User: An arginine stands out on the target's strands, beside a low patch of glycine and alanine. How does a minibinder meet that surface? The target is a TRAM domain-containing protein from Halobacteria, possibly just one domain of it.

Target sequence: MTLTRSDVERGDRVVVSFADDDEEEYAGEVTGLAEHRIRIEPDASVVTRIRVGVDDAGQPAGARVETHHRELTREVADLEFEG

Starting binder, 94 residues: SMSRKEVIKLIKKLLPKFQKAIKEFEKVAKKLKGKDKKEAEAILKSAKEQVKDYKEKINDPKVSLSWLTAAANVLKVDIESVEEDIEEYKKKAQ

This is the structural model for those sequences.
């Protein structure tokens, strides 16, 4: 079961995966939190920032995925603690 | 769980808030110089492209309900992000 907004704190290590590619994941650190957002600084250099959006129940649904070249809207499949 | 009609209605409700935040950020960007101004202009360009994409997607019957639901949540994130940028870059314009 995926993590919710209330499950995470700044500094947590997380892994985010996407509905459209089950082999694509990014591990990173939670660097910011807001009511509807979990901001992640990923380890990978090709993705510079991931902002996970959550619904009113705190469930991850989508993400703004930033690269050096473009910003993507992605469906989130799962958000888990790393390890 | 929202129906397709409800999700589109939510996006239509949120889009004016996003566009208002973008206009406010434009006012801040006009006061910036150098590197800070270039950063703000890139943010504005990206945000305006996102508005266009939201408008296209809510009118596209081939776009899935699951994607639209994700997009509605991302729109909330986009609004919050621009609002944070307004406050951050106002400090840089002083």
């Amino acid at each position: 079961m995926t993590l919710t907004r209330s499950d995470v704190e700044r500094g947590d290590r997380v892994v985010v995966s996407f509905a459209d590619d089950d082999e694509e994941e990014y591990a990173g650190e939670v660097t910011g939190l807001a009511e509807h957002r979990i901001r992640i600084e990923p380890d990978a250099s090709v993705v510079t920032r991931i902002r996970v959006g959550v619904d009113d129940a705190g469930q991850p649904a989508g993400a703004r995925v930033e690269t050096h070249h473009r910003e993507l809207t992605r469906e989130v499949a799962d958000l888990e603690f790393e390890g | 769980s929202m129906s397709r009609k409800e999700v589109i209605k939510l996006i239509k409700k949120l889009l004016p808030k996003f566009q208002k935040a973008i206009k406010e950020f434009e006012k801040v960007a006009k006061k910036l110089k150098g590197k800070d101004k270039k950063e703000a202009e890139a943010i504005l360009k990206s945000a305006k492209e996102q508005v266009k994409d939201y408008k296209e997607k809510i009118n596209d019957p081939k776009v899935s309900l699951s994607w639209l639901t994700a997009a509605a949540n991302v729109l909330k994130v986009d609004i919050e992000s621009v609002e944070e940028d307004i406050e951050e870059y106002k400090k840089k314009a002083q």

Model: That arginine is the target's R64. The binder's Q50 lies against it, Y54 hydrogen-bonds to it, and D78 forms a salt bridge with it. Helix 2 of the binder supplies S46, Q50 and Y54, while helix 3 supplies the rest of the interface, from S66 to E84.

Every structure and binding verdict here comes from computation, not experiment. Each step makes one or two swaps in the incumbent, the best design so far, and is judged against it.

User: What does E80K do, on helix 3?

Model: Predicted affinity falls sharply. E80 only grazes the target's A34, H36 and R37, yet with lysine there is no reliable model of the complex. The reversed charge may be unwelcome near the target's R37. The starting design remains the incumbent.

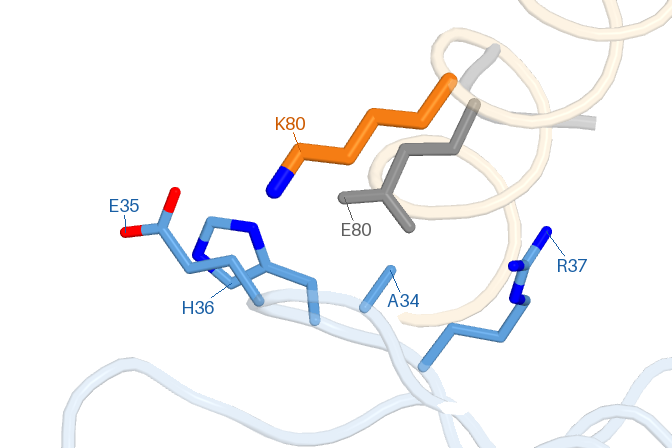
E80K laid onto the earlier design's pose, with the old side chain gray, the new one orange, and target A34, E35, H36 and R37 blue. Dashes in these pictures mark polar contacts in a single prediction; some don't hold up in repeat predictions, and the text doesn't count them.

User: And S66F with E84I?

Model: The pair scores far below the incumbent. S66 hydrogen-bonds to target E75 and E84 forms a salt bridge with target R37, whereas the variant cannot be placed with confidence. Hydrophobic side chains can make neither bond, which plausibly explains the loss, though each swap's share is unknown.

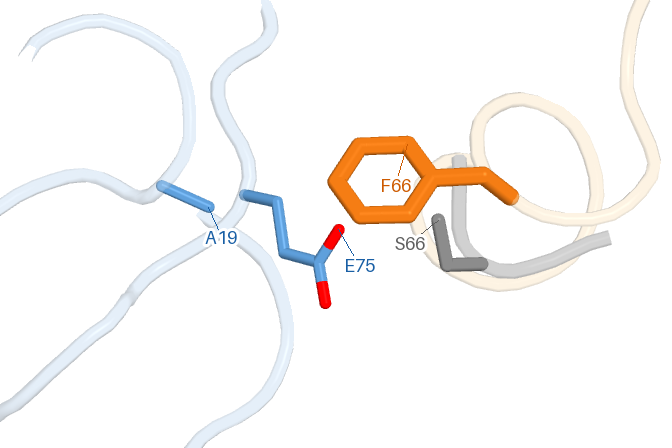
S66F with target A19 and E75.

User: What about Q50I and A70L, one on each contacting helix?

Model: Predicted affinity is lower. I50 still rests on target R64 but lacks glutamine's hydrogen bond to target E71. L70 reaches beyond alanine's partner, target E75, to G62 and T73. Elsewhere, S66 loses its hydrogen bond, N73 gains one to the backbone of target G62, and E80 meets target A34 while nearing the like-charged E35. The added packing apparently fails to repay the polar losses.

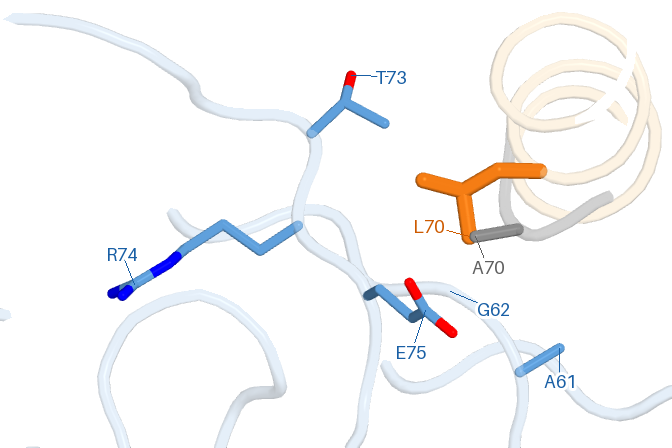
A70L among target G62, T73 and E75.

User: How does a step with Q50D and V77N fare?

Model: It is predicted to be strongly deleterious, and no dependable pose emerges. Aspartate would put a negative charge near target E71, Q50's hydrogen-bond partner. Asparagine would put a polar amide where V77 nestles against target R37 and R51. Either could be responsible.

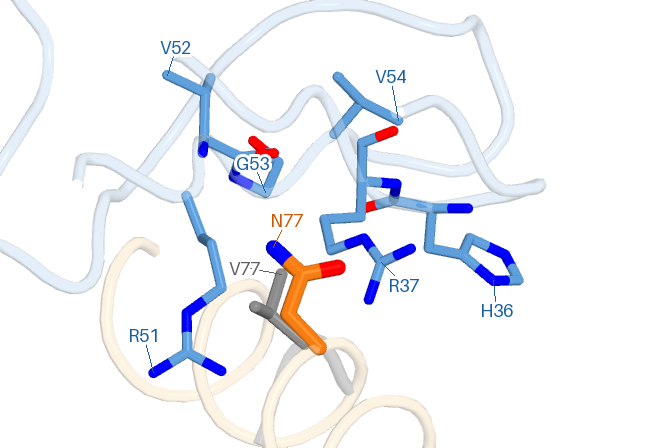
V77N laid onto the earlier design's pose, near target R37, R51 and G53.

User: What happens with V74Y and K76P?

Model: Predicted affinity falls steeply, leaving the binder's placement uncertain. In the incumbent, V74 sits on target G62, A63, R64 and T73, and K76 forms a salt bridge with target D56. Tyrosine may be too large, while proline removes the charge and tends to break helices.

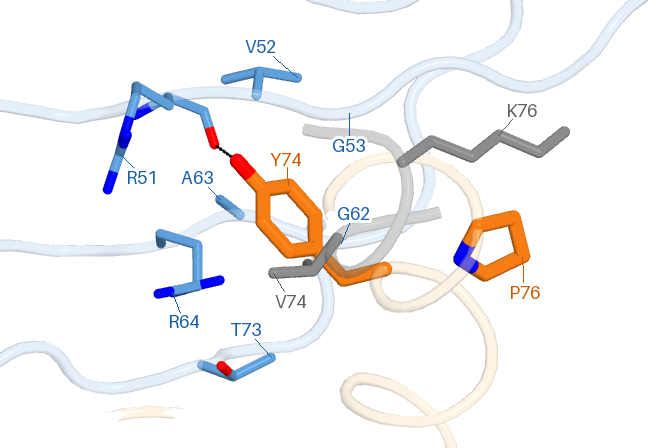
V74Y and K76P, with target R51, G62, A63, R64 and T73.

User: And V74N alone?

Model: This scores far below the incumbent, with no trustworthy pose. Asparagine is close to valine in size, so polarity is a likely problem: burying an amide is costly unless it finds hydrogen-bond partners. This step shows that position 74 is sensitive in its own right.

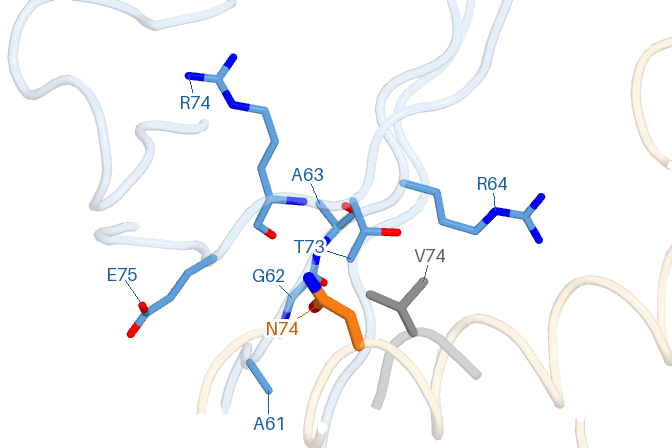
V74N facing target G62, A63, R64 and T73.

User: What do A70Y and A71L do together?

Model: Predicted affinity is much lower. A70 lies against target E75, and A71 just brushes target T73. The variant has no convincing docked arrangement, perhaps because the larger side chains hold helix 3 away from the strands.

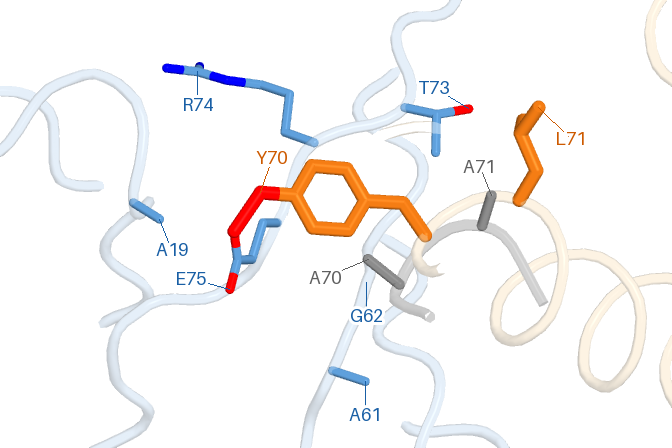
A70Y and A71L near target G62, T73 and E75.

User: How about E80Q?

Model: Predicted affinity falls, though less than with lysine. Glutamine skims target A34, H36 and R37, as glutamate does, and also E35, so the contacts explain little. The order of negative, then neutral, then positive would fit a longer-range attraction to target R37. The starting design still stands.

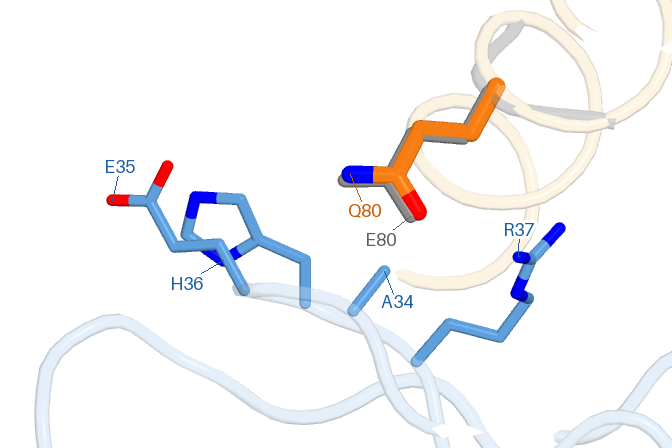
E80Q beside target A34, E35, H36 and R37.

User: What comes of S46F with S81T?

Model: Predicted affinity rises, and this becomes the incumbent. On helix 2, S46's hydrogen bond to target E71 gives way to a phenyl ring lying across target H69, R70 and E71. On helix 3, T81 leans on target R51, to which serine makes a hydrogen bond. E80 also ends up close to the like-charged target E35. Broader packing probably outweighs the lost bonds, but neither swap can be credited alone.

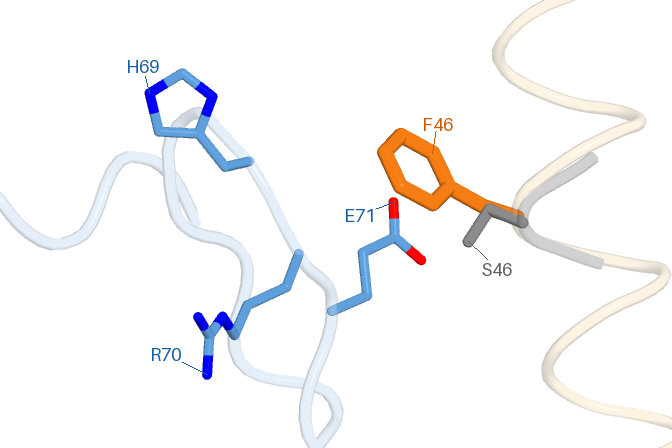
S46F with target H69, R70 and E71.

User: From that design, what about D78W and T81F?

Model: The pair is predicted to be highly deleterious, and the complex is no longer modelled reliably. Tryptophan cannot reproduce D78's salt bridge to target R64, and phenylalanine is far bulkier than the threonine touching target R51. Lost charge, crowding or both may be at work.

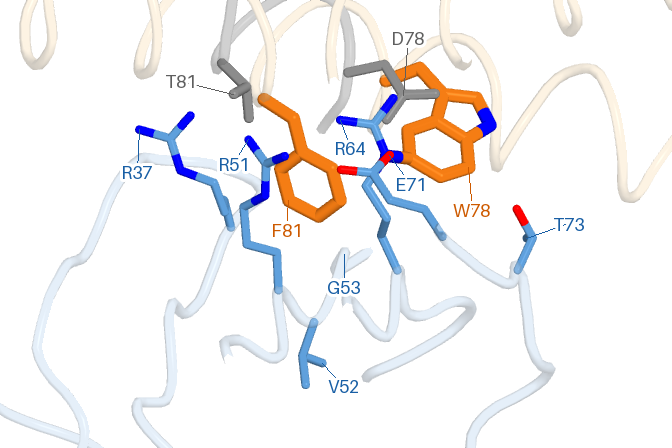
D78W and T81F near target R37, R51 and R64.

User: And N73Q with V74R?

Model: Predicted affinity falls a long way, with no credible pose. N73 rests on target G53 and A61, next to V74's site. Arginine at 74 would bring a long, positive side chain up against target R64. That seems the likelier cause given V74N, although the glutamine is not tested separately.

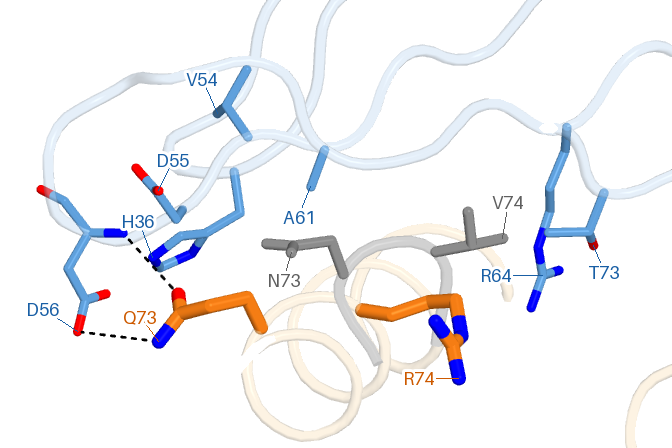
N73Q and V74R with target D55, A61, R64 and T73.

User: How do A71P and K76Y fare?

Model: They score far below the incumbent. In that design A71 and K76 make only glancing contact, with target T73 and D56 respectively, and the variant's position is unresolved. Since proline lacks the backbone hydrogen that a helix relies on, distortion of helix 3 is a reasonable guess.

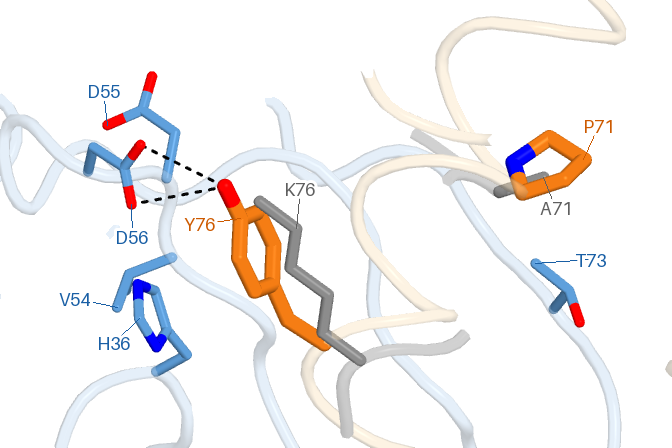
A71P and K76Y with target H36, D56 and T73.

User: What does W67V do?

Model: Predicted affinity is far lower. Early in helix 3, tryptophan covers target T73, whereas valine scarcely reaches target E75. Q50 also switches its hydrogen bond from target E71 to R64, and E80 moves clear of target E35. Valine is probably too short to replace the ring's packing.

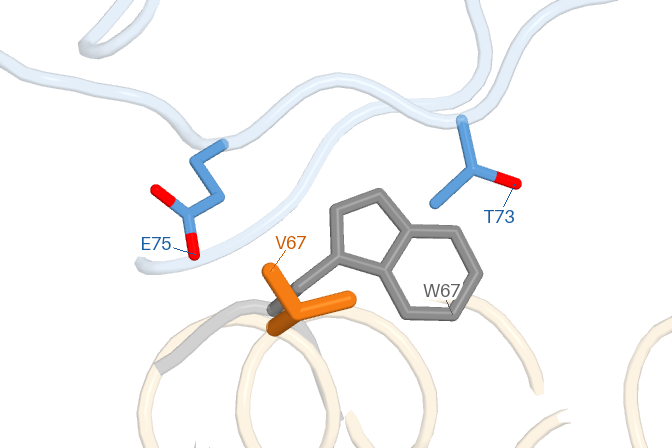
W67V beside target T73 and E75.

User: What does N73Y do?

Model: It is predicted to be beneficial, and joins F46 and T81 in the incumbent. Asparagine contacts target G53 and A61, while tyrosine keeps A61 and spreads over V54 and D55. E80 also loses its close approach to target E35. A broad ring appears to suit this stretch, where a strand runs into a loop, and here the gain belongs to a single swap.

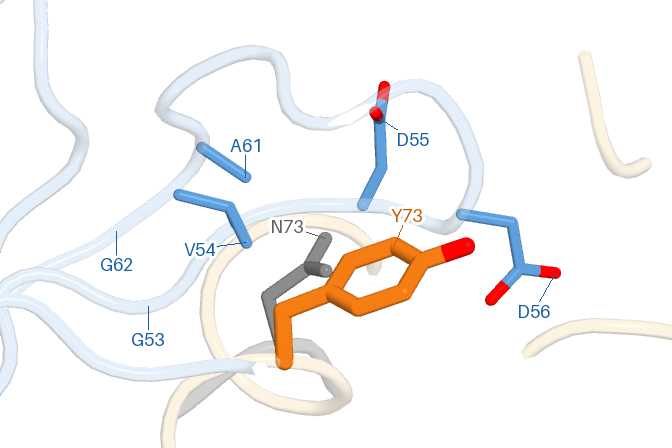
N73Y among target G53, V54, D55 and A61.

User: And a step with Q50N and K76R?

Model: Predicted affinity is higher, so both carry forward. N50 preserves glutamine's packing against target R64 and its hydrogen bond to target E71. R76 keeps the salt bridge that K76 makes with target D56 in the preceding design, while adding contact with target H36 and a hydrogen bond to the backbone of target V54. Arginine's branched tip can serve several partners at once, which may explain the gain, but the swaps are not separated.

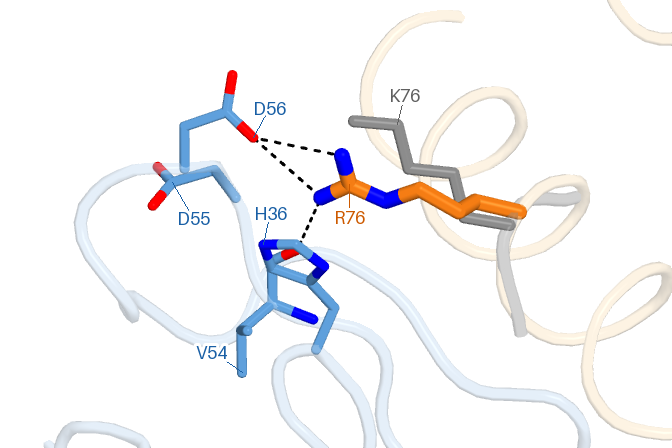
K76R with target H36, V54, D55 and D56.

User: What about Y73G with V77A?

Model: This variant scores far below the incumbent. Glycine gives up the ring's packing and hardly meets target G53 and V54. Alanine retains target R37 but loses R51. R76's backbone hydrogen bond disappears too, and E80 presses against target A34 and the like-charged E35. Lost surface and glycine's weak helix preference could both contribute.

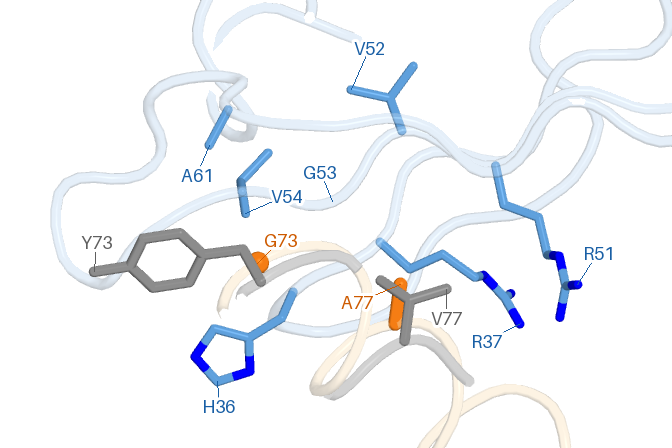
Y73G and V77A near target R37, R51, V54 and A61.

User: And W67M with V77A?

Model: The pair is predicted to be roughly neutral, so the incumbent stays. In place of tryptophan's contact with target T73, M67 lies against target E75 and hydrogen-bonds to it through its own backbone. A77 again keeps only target R37, while D78 gains a salt bridge to target R51 and E80 approaches target A34 and E35. Methionine may offer the reach that valine lacks at 67. The result also points toward glycine in the previous step, though compensation here could mask a cost of V77A.

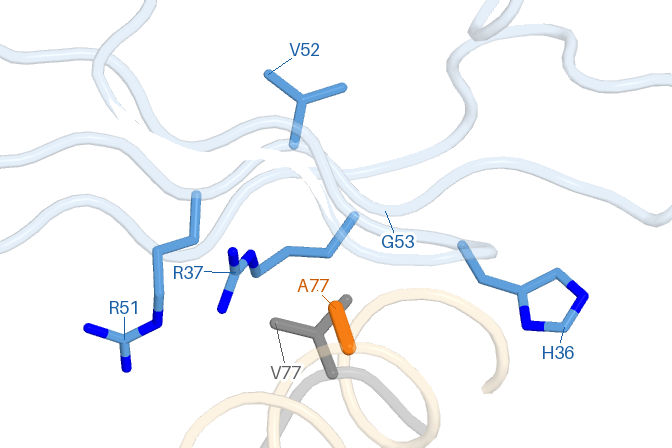
V77A with target H36, R37 and R51.

User: How does V74M fare?

Model: Predicted affinity falls heavily. Methionine keeps target G62, A63 and R64 but exchanges T73 for R51. Meanwhile N50 comes off target R64, T81 comes off target R51, and E80 settles against target H36, bonding to its backbone near the like-charged E35. Being hydrophobic seems insufficient at 74, where a longer chain may dislodge neighbouring contacts.

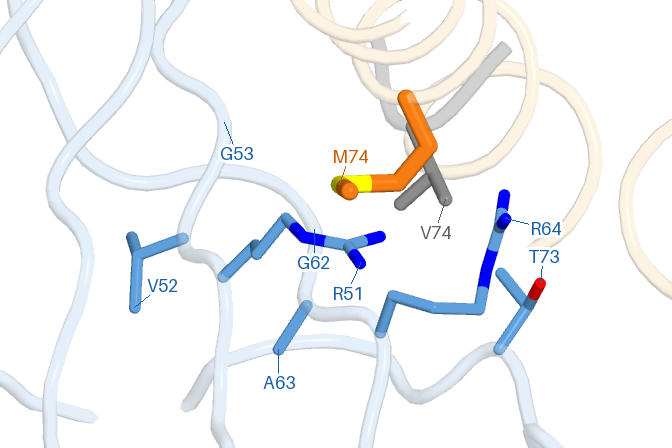
V74M among target R51, G62, A63, R64 and T73.

User: What about Y73F?

Model: Predicted affinity is essentially unchanged, and tyrosine stays. Phenylalanine covers the same target residues, V54, D55 and A61, suggesting that the ring does the work and the hydroxyl adds little.

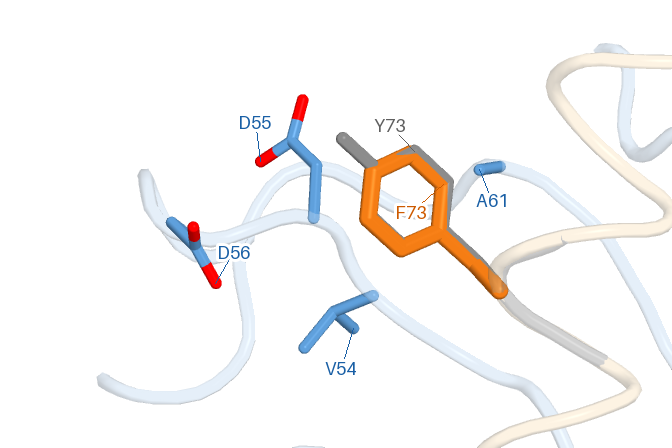
Y73F beside target V54, D55, D56 and A61.

User: Which design comes out best overall?

Model: The one carrying S46F, Q50N, N73Y, K76R and S81T. Its predicted affinity is far higher than the starting design's, and its interface is modelled with confidence.

Final sequence: SMSRKEVIKLIKKLLPKFQKAIKEFEKVAKKLKGKDKKEAEAILKFAKENVKDYKEKINDPKVSLSWLTAAAYVLRVDIETVEEDIEEYKKKAQ

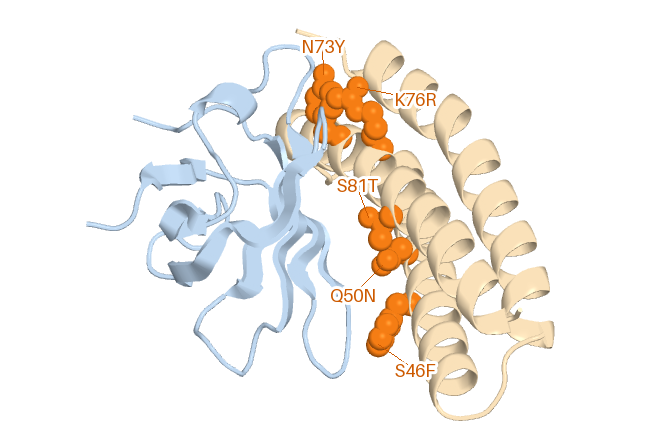
The whole final complex, with the target pale blue, the binder pale orange, and side chains that differ from the start as orange spheres.

User: So what does this target want from a binder?

Model: The predictions favor a compact hydrophobic centre with larger side chains around it. Valine at 74, on target G62, A63, R64 and T73, scores above every alternative tried. Position 73 prefers an aromatic ring over target V54, D55 and A61. Position 67 seems to need reach, from tryptophan or perhaps methionine. F46 across target H69 to E71, R76 at target H36, V54 and D56, and T81 are also favored, though each arrives in a paired swap. In the final model, T81 both touches target R51 and hydrogen-bonds to target R37.

Around that packing, the favored design matches the target's charged groups. It offers D78 and Y54 to target R64, E84 to target R37, an amide at 50 to target E71, and S66 to target E75. Glutamate is preferred at 80 despite its slight contact. Alanines remain at 70 and 71 and valine at 77, on evidence from paired swaps only.

The predictions argue against a polar or longer residue at 74, valine at 67, and removing or reversing the charge at 80. Less directly, they discourage proline or glycine within helix 3, bulk at 70 and 71, and hydrophobic replacements for the acids that pair with the target's arginines.